Scientist: This site on a Treponema polymerase nucleotidyl transferase domain-containing protein mixes arginines, aspartates and nonpolar side chains. How does a 93-residue minibinder suit all three?

The target sequence is: MITEEIRQIAEKIKEALDPERIYLFGSYARNQETETSDYDFYVVVDEREEKSLVLSQQAYRAIREYRTTPCDIIVNSRSHFNERCKRQTLENTVVTEGVVMYER

The starting binder is: SIEEASDLITEFARQIKYRPGADYNDFLKLADEIEKALDKAYDKVKGNKKFRKSYKKFMKVLKKFQKGEELSDKDLRKMKTFARVLFLIAMAQ

Modelled complex:
């Protein structure tokens, strides 16, 4: 279920990274969440000099004050995302089951 | 901070199976950051029983990774459990 907290978190990721797209995926996107479920976000950015792990850490810092549930945040470039969507990958699952929280 | 350590561990556990082999050195740097964050927080949380139990299991997994060994799904679950313990401690403060 998409809560106001989830929407606020997506907004903070948008502000921090200026991404092309933000997906919510995992149990909250499937409406199968439990009390112990984490929020799962996948963030698609333009090609950048920063490594994906650096960008994801920037996202974690931006949302830290706005959550009551742990977040799992993955950040990748458009080319990486598009290439992997064509195969049996996490990205394919994100495209097919995820909820678009933001799209430029 | 404890919350920072939780986030670093969460990212590690998610990404290590997603970005195998080729990113090993980046994960070693992340492991170092996790240890630094935990060292800074240790004196504040060492009295918490749930912290102590989960910390022992996590540190065994982290040392396994730093020796170049592959982590099992069970190992990754131990890391995620510890991250959640840290998160809950942070929220209680």
């Amino acid at each position: 279920m998409i809560t106001e907290e989830i929407r606020q978190i997506a907004e903070k990721i948008k502000e921090a990274l200026d991404p092309e797209r933000i997906y919510l995926f995992g149990s909250y996107a499937r409406n199968q969440e439990t009390e112990t479920s984490d929020y799962d976000f996948y963030v698609v950015v333009d090609e950048r000099e920063e490594k994906s792990l650096v960008l994801s850490q920037q996202a974690y810092r931006a949302i830290r004050e706005y959550r009551t549930t742990p977040c799992d945040i993955i950040v990748n470039s458009r080319s990486h995302f598009n290439e992997r969507c064509k195969r049996q990958t996490l990205e394919n699952t994100v495209v097919t089951e995820g909820v678009v929280m933001y799209e430029r | 901070s404890i919350e920072e350590a939780s986030d670093l561990i969460t990212e590690f556990a998610r990404q290590i199976k997603y970005r195998p082999g080729a990113d090993y050195n980046d994960f070693l740097k992340l492991a170092d950051e996790i240890e630094k964050a935990l060292d800074k927080a240790y004196d504040k949380v060492k009295g918490n029983k749930k912290f102590r139990k989960s910390y022992k299991k996590f540190m065994k997994v982290l040392k396994k990774f730093q020796k170049g060994e592959e982590l099992s799904d069970k190992d990754l679950r131990k890391m995620k459990t510890f991250a959640r313990v840290l998160f809950l401690i942070a929220m209680a403060q």

Colleague: We can compare each change with the best design so far, the reference. All structures and outcomes here are computed, with no assay behind them.

Scientist: Is binding worse or better with E4→Q?

Colleague: Worse, by prediction. Binder E4, in helix 1, only grazes target R64, and the variant has no reliable pose. Losing a negative charge near that arginine may cost some attraction. The start remains the reference.

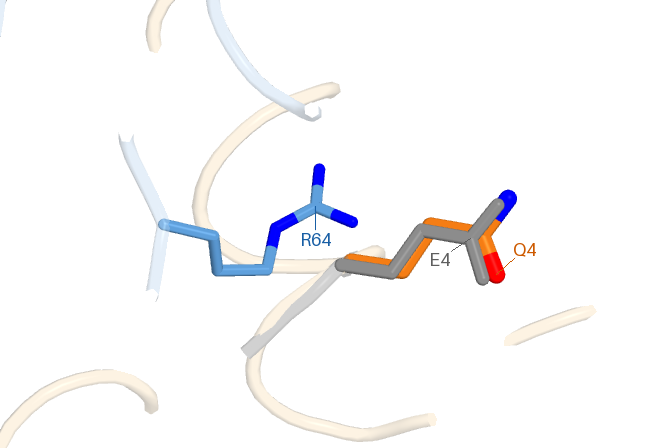
E4→Q beside target R64, with the old side chain gray, the new one orange and the target residue blue. The close-ups each come from a single predicted structure, whose polar contacts are dashed; some don't hold up in repeat predictions, and the text doesn't count them.

Scientist: T10→N: good idea or bad idea for binding?

Colleague: Bad idea; predicted binding drops sharply. Binder T10, in helix 1, rests against target D72. The variant cannot be placed confidently, but asparagine lacks threonine's methyl group and may fit less well.

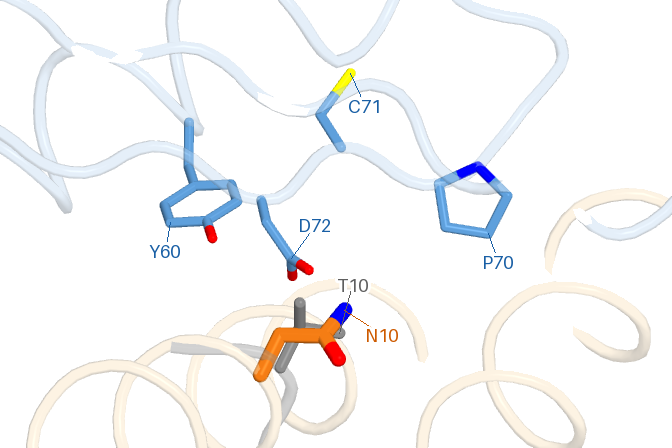
T10→N with target Y60, P70, C71 and D72.

Scientist: Is the binder improved by R84→N?

Colleague: It appears not; modelled binding worsens. Binder R84, in helix 4, lies against T36 in a target loop. The asparagine variant's pose is uncertain, leaving the cause unclear.

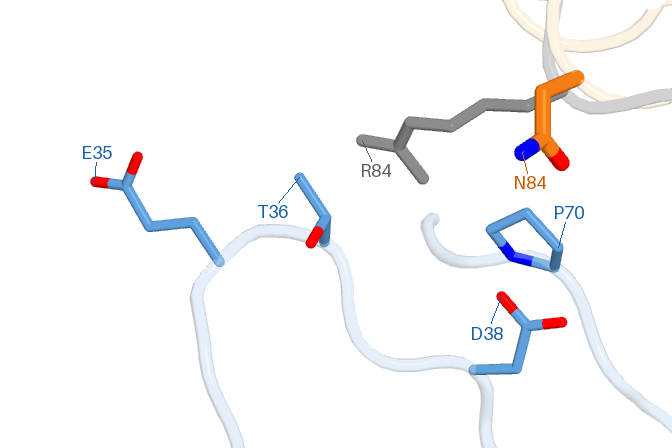
R84→N with target E35, T36, D38 and P70.

Scientist: Does R14→L favour or disfavour binding?

Colleague: It strongly favours predicted binding, and this becomes the reference. Binder R14, in helix 1, forms salt bridges with target D40 and D72 and touches F25 and I74. Leucine keeps only packing against D72. Elsewhere, binder Y18 gains contact with target I74, while binder E11 loses its hydrogen bond to target Q57 and its contact with Y60. Perhaps burying arginine's bulky, charged tip costs more than the salt bridges repay.

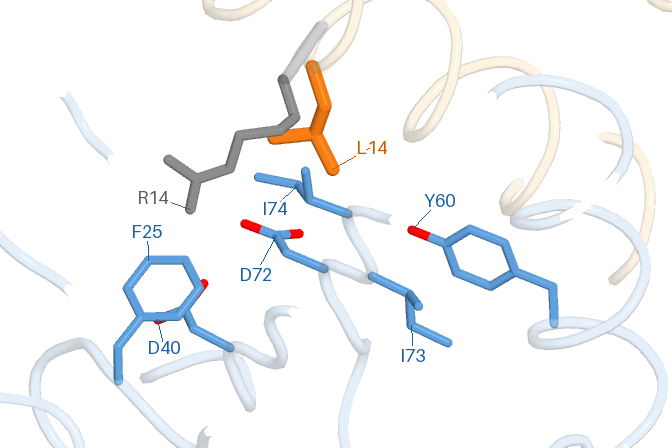
R14→L with target F25, D40, D72 and I74.

Scientist: Tell me whether D7→R affects binding.

Colleague: It seems to: computed binding weakens greatly. Binder D7, in helix 1, sits against target Y60 and pairs with R64 and R67. No dependable pose emerges for the variant, but a positive charge would probably repel both arginines.

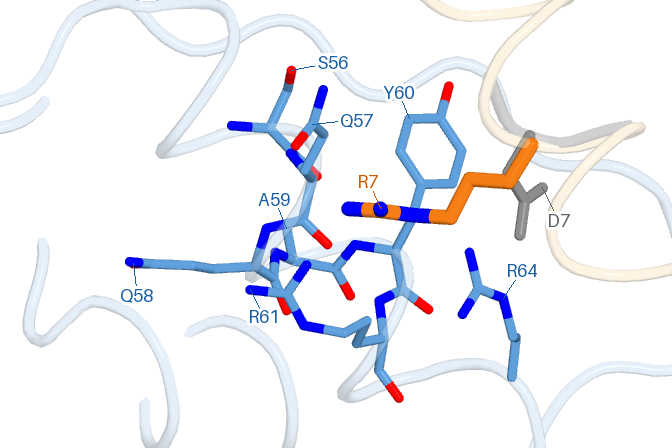
D7→R laid onto the reference pose, with target Q57, Y60, R61 and R64.

Scientist: Is binding worse or better with D7→W?

Colleague: Far worse in the prediction, again without a trustworthy pose. Tryptophan cannot replace the salt bridges to target R64 and R67, and its bulk may crowd Y60. The binder keeps D7.

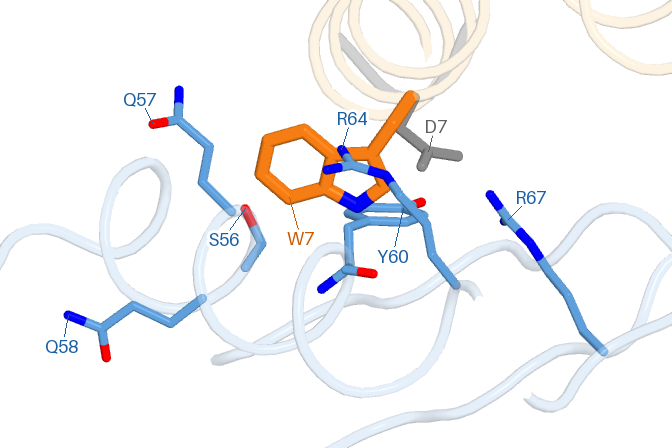
D7→W laid onto the reference pose, with target Y60, R64 and R67.

Scientist: Is F12→L a good or bad idea?

Colleague: Good idea; predicted affinity rises, and the change joins the reference. Neither residue at this helix 1 position contacts the target steadily, though binder R19 gains a hydrogen bond to target H80. The effect may be indirect, through how the binder's helices settle.

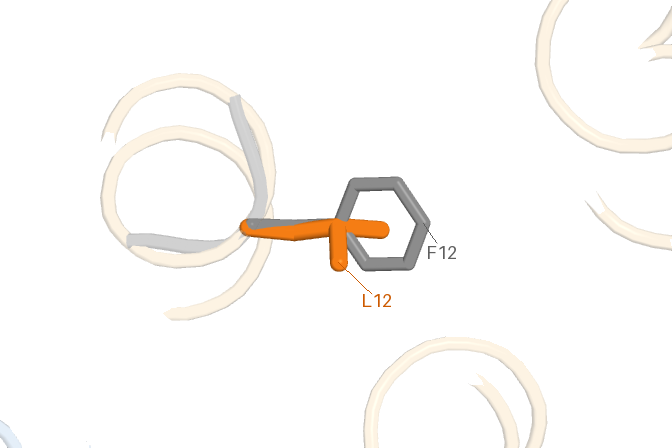
F12→L, with no target residue close enough to be drawn.

Scientist: Does F87→E improve the binder?

Colleague: It appears not; modelled binding is much worse. Binder F87, in helix 4, lies along the target loop from R67 to P70. The variant's placement is unresolved, but glutamate probably cannot replace that broad nonpolar face, even with an arginine nearby. F87 stays.

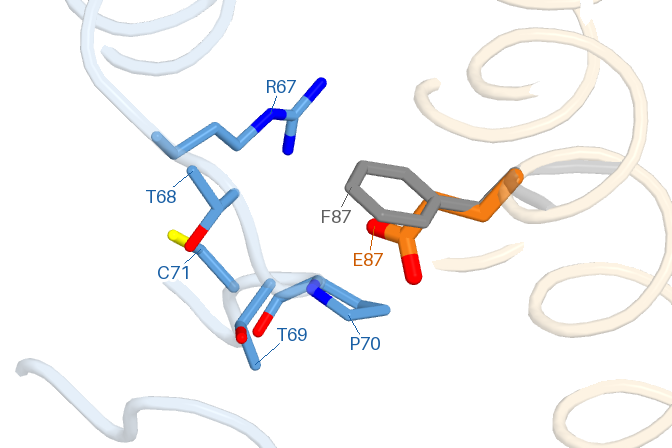
F87→E laid onto the reference pose, with target R67, T68, T69 and P70.

Scientist: Comment on whether D7→E favours binding.

Colleague: It disfavours predicted binding, so D7 stays. Glutamate keeps the contact with target Y60 and both salt bridges, while binder R19 shifts its hydrogen bond from target H80 to S52. The contacts do not clearly explain the loss; the extra methylene may nudge the helix out of position.

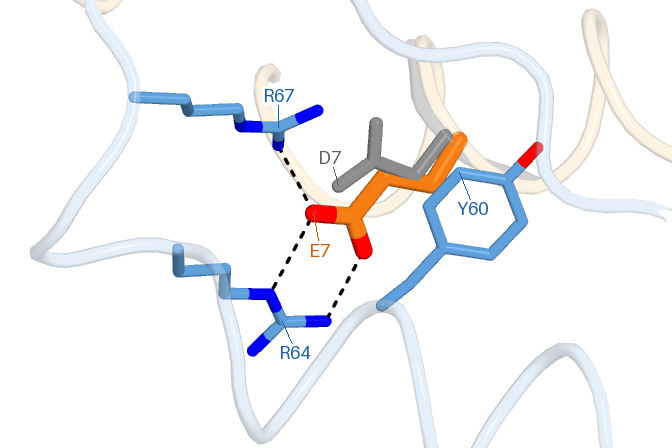
D7→E with target Y60, R64 and R67.

Scientist: Does E11→I affect binding?

Colleague: It seems to: computed binding improves, giving a new reference. Binder E11, in helix 1, touches target L53 and Q57 and hydrogen-bonds to S56. Isoleucine nestles against S56, Q57 and Y60, and binder L8 also reaches Q57. Nonpolar packing on this target helix apparently outweighs losing the hydrogen bond, binder T10's contact with target D72 and binder K80's salt bridge to target D38.

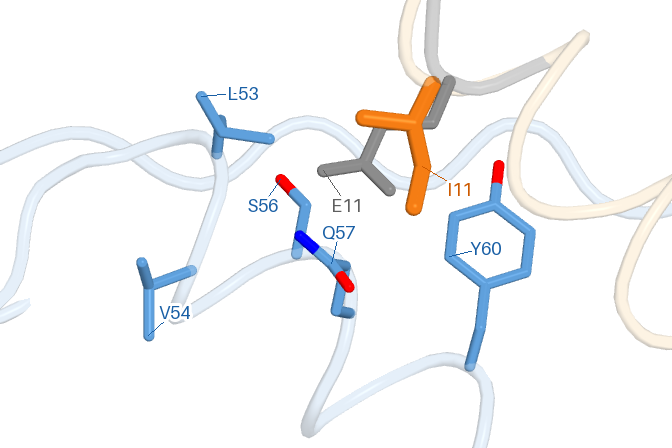
E11→I with target L53, S56, Q57 and Y60.

Scientist: Is binding worse or better with R84→H?

Colleague: Neither; the prediction is about the same. In this reference, binder R84 touches target T36 and P70, hydrogen-bonds to T36's backbone and forms a salt bridge with D38. Histidine keeps the P70 contact and hydrogen-bonds to D38, which may suffice. The reference stands.

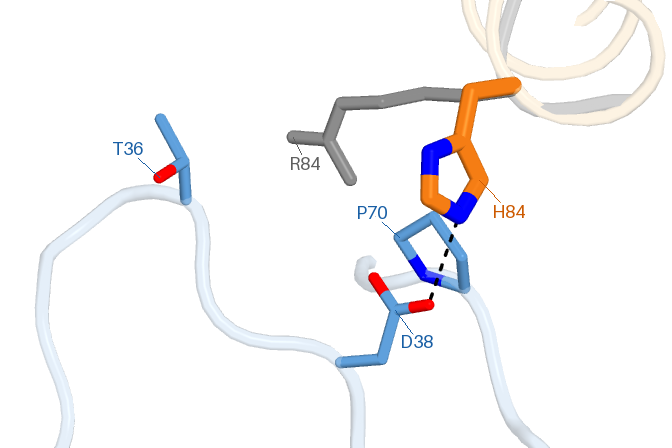
R84→H with target T36, D38 and P70.

Scientist: R84→V: good idea or bad?

Colleague: Neither, really. Predicted binding holds steady. Valine retains only the contact with target P70, while binder K80 picks up a salt bridge to target D38, possibly compensating.

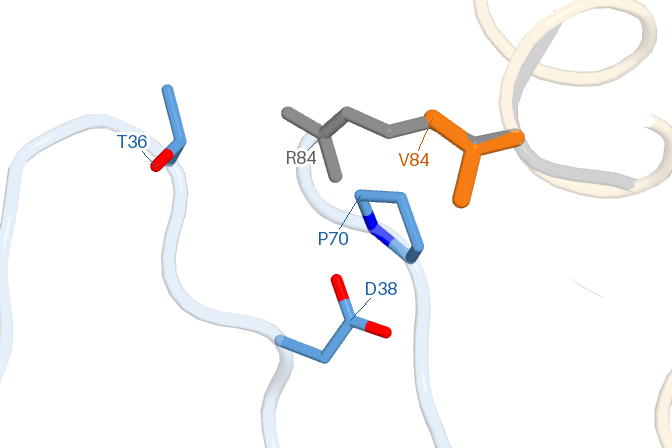
R84→V with target T36, D38 and P70.

Scientist: Is the binder improved by M91→R?

Colleague: It appears not; modelled binding hardly moves. Binder M91, in helix 4, just brushes target R67. Arginine hydrogen-bonds to the backbone of target R64 and R67 but brings like charges together, so the effects may cancel. M91 stays.

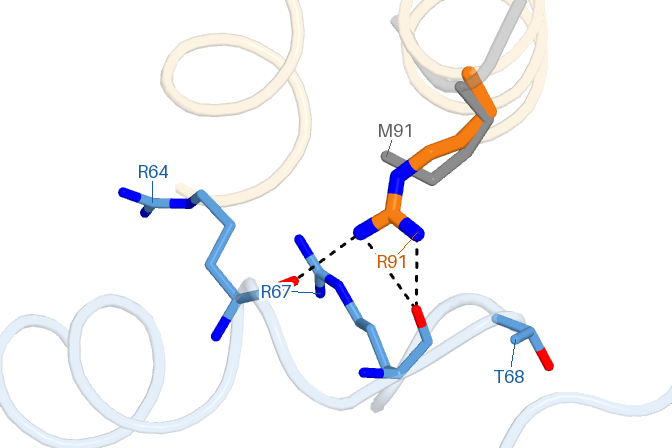
M91→R with target R64, R67 and T68.

Scientist: Does R84→Y favour or disfavour binding?

Colleague: It is predicted to do neither. Tyrosine gives up the polar bonds but touches target P70, as histidine and valine do, suggesting that this packing is enough. Asparagine may supply it poorly, though that step uses a different reference.

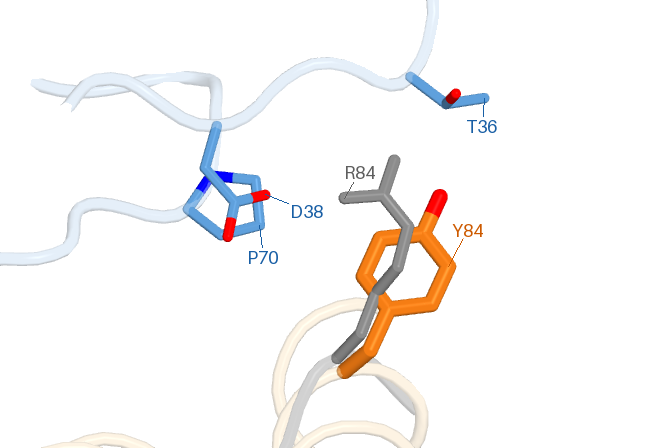
R84→Y with target T36, D38 and P70.

Scientist: Tell me whether K80→R affects binding.

Colleague: It doesn't appear to in the prediction. Binder K80, in helix 4, pairs with target D72, and arginine reaches D38 too. Binder R84 already pairs with that aspartate in the reference, so another partner may add little. K80 stays.

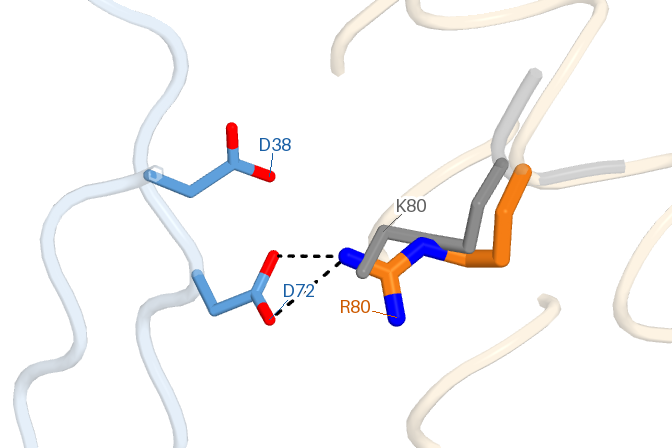
K80→R with target D38 and D72.

Scientist: Is binding worse or better with E3→Y?

Colleague: Neither; computed binding is essentially unchanged. Binder E3, in helix 1, leans on target R64 and forms a salt bridge with R67. Tyrosine keeps only the R64 contact, while binder M91 gains one with target T68. That salt bridge seems dispensable.

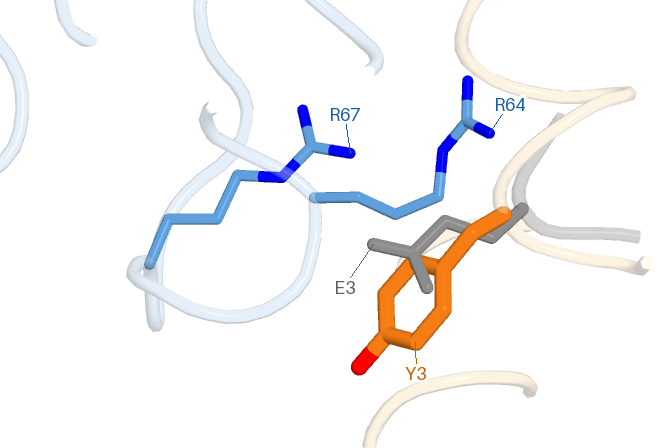
E3→Y with target R64 and R67.

Scientist: Y18→F: good or bad for binding?

Colleague: Neither, really. Expected affinity holds steady, and Y18 stays. Both rings at this helix 1 position rest against target I74 and L90, so the hydroxyl probably contributes little.

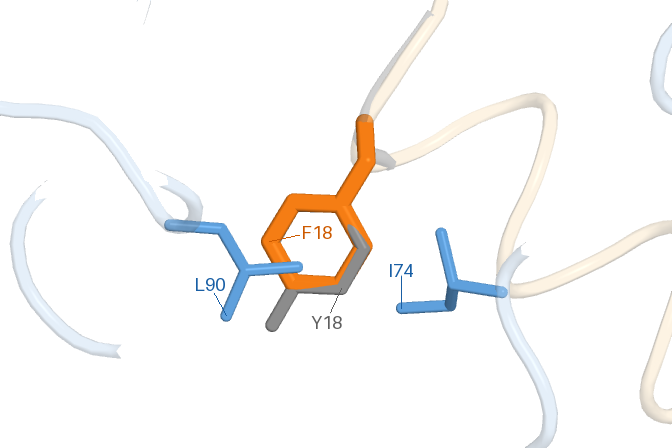
Y18→F with target I74 and L90.

Scientist: Does E3→D improve the binder?

Colleague: It appears not; predicted binding is much the same. The shorter aspartate touches target R64 but loses the salt bridge to R67, again suggesting that this pairing is optional. The reference keeps E3.

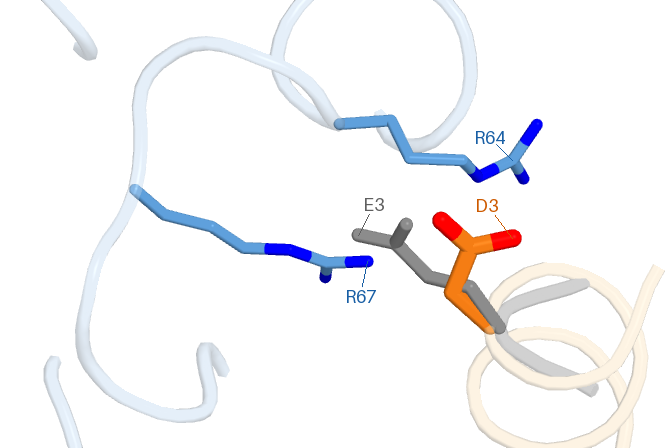
E3→D with target R64 and R67.

Scientist: Which design ranks best overall?

Colleague: The one carrying E11→I + F12→L + R14→L, with a confidently modelled interface and far better predicted binding than the start.

Its sequence is: SIEEASDLITILALQIKYRPGADYNDFLKLADEIEKALDKAYDKVKGNKKFRKSYKKFMKVLKKFQKGEELSDKDLRKMKTFARVLFLIAMAQ

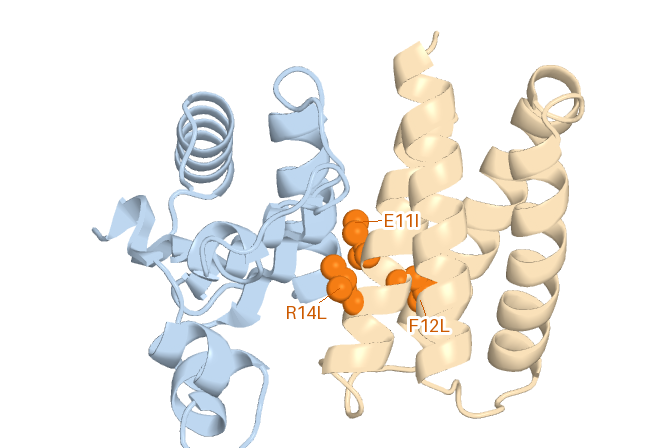
The whole final complex, with the target pale blue, the binder pale orange and the side chains of E11→I + F12→L + R14→L as orange spheres.

Scientist: What does this target want from a binder?

Colleague: On binder helix 1, the predictions favour aspartate at 7 facing target R64 and R67, isoleucine at 11 against target S56, Q57 and Y60, and leucine at 14 beside target D72. They prefer threonine to asparagine at 10, glutamate to glutamine at 4, and leucine to phenylalanine at 12, away from direct contact. Either tyrosine or phenylalanine at 18 covers target I74 and L90.

On helix 4, they favour phenylalanine at 87 along the target's R67 to P70 loop. Binder positions 3, 80 and 91 tolerate the changes tried, and 84 accepts several side chains that reach target P70, though asparagine fares worse in the starting design. Above all, the predictions argue against arginine or tryptophan at 7, where even glutamate falls short, asparagine at 10 and glutamate at 87.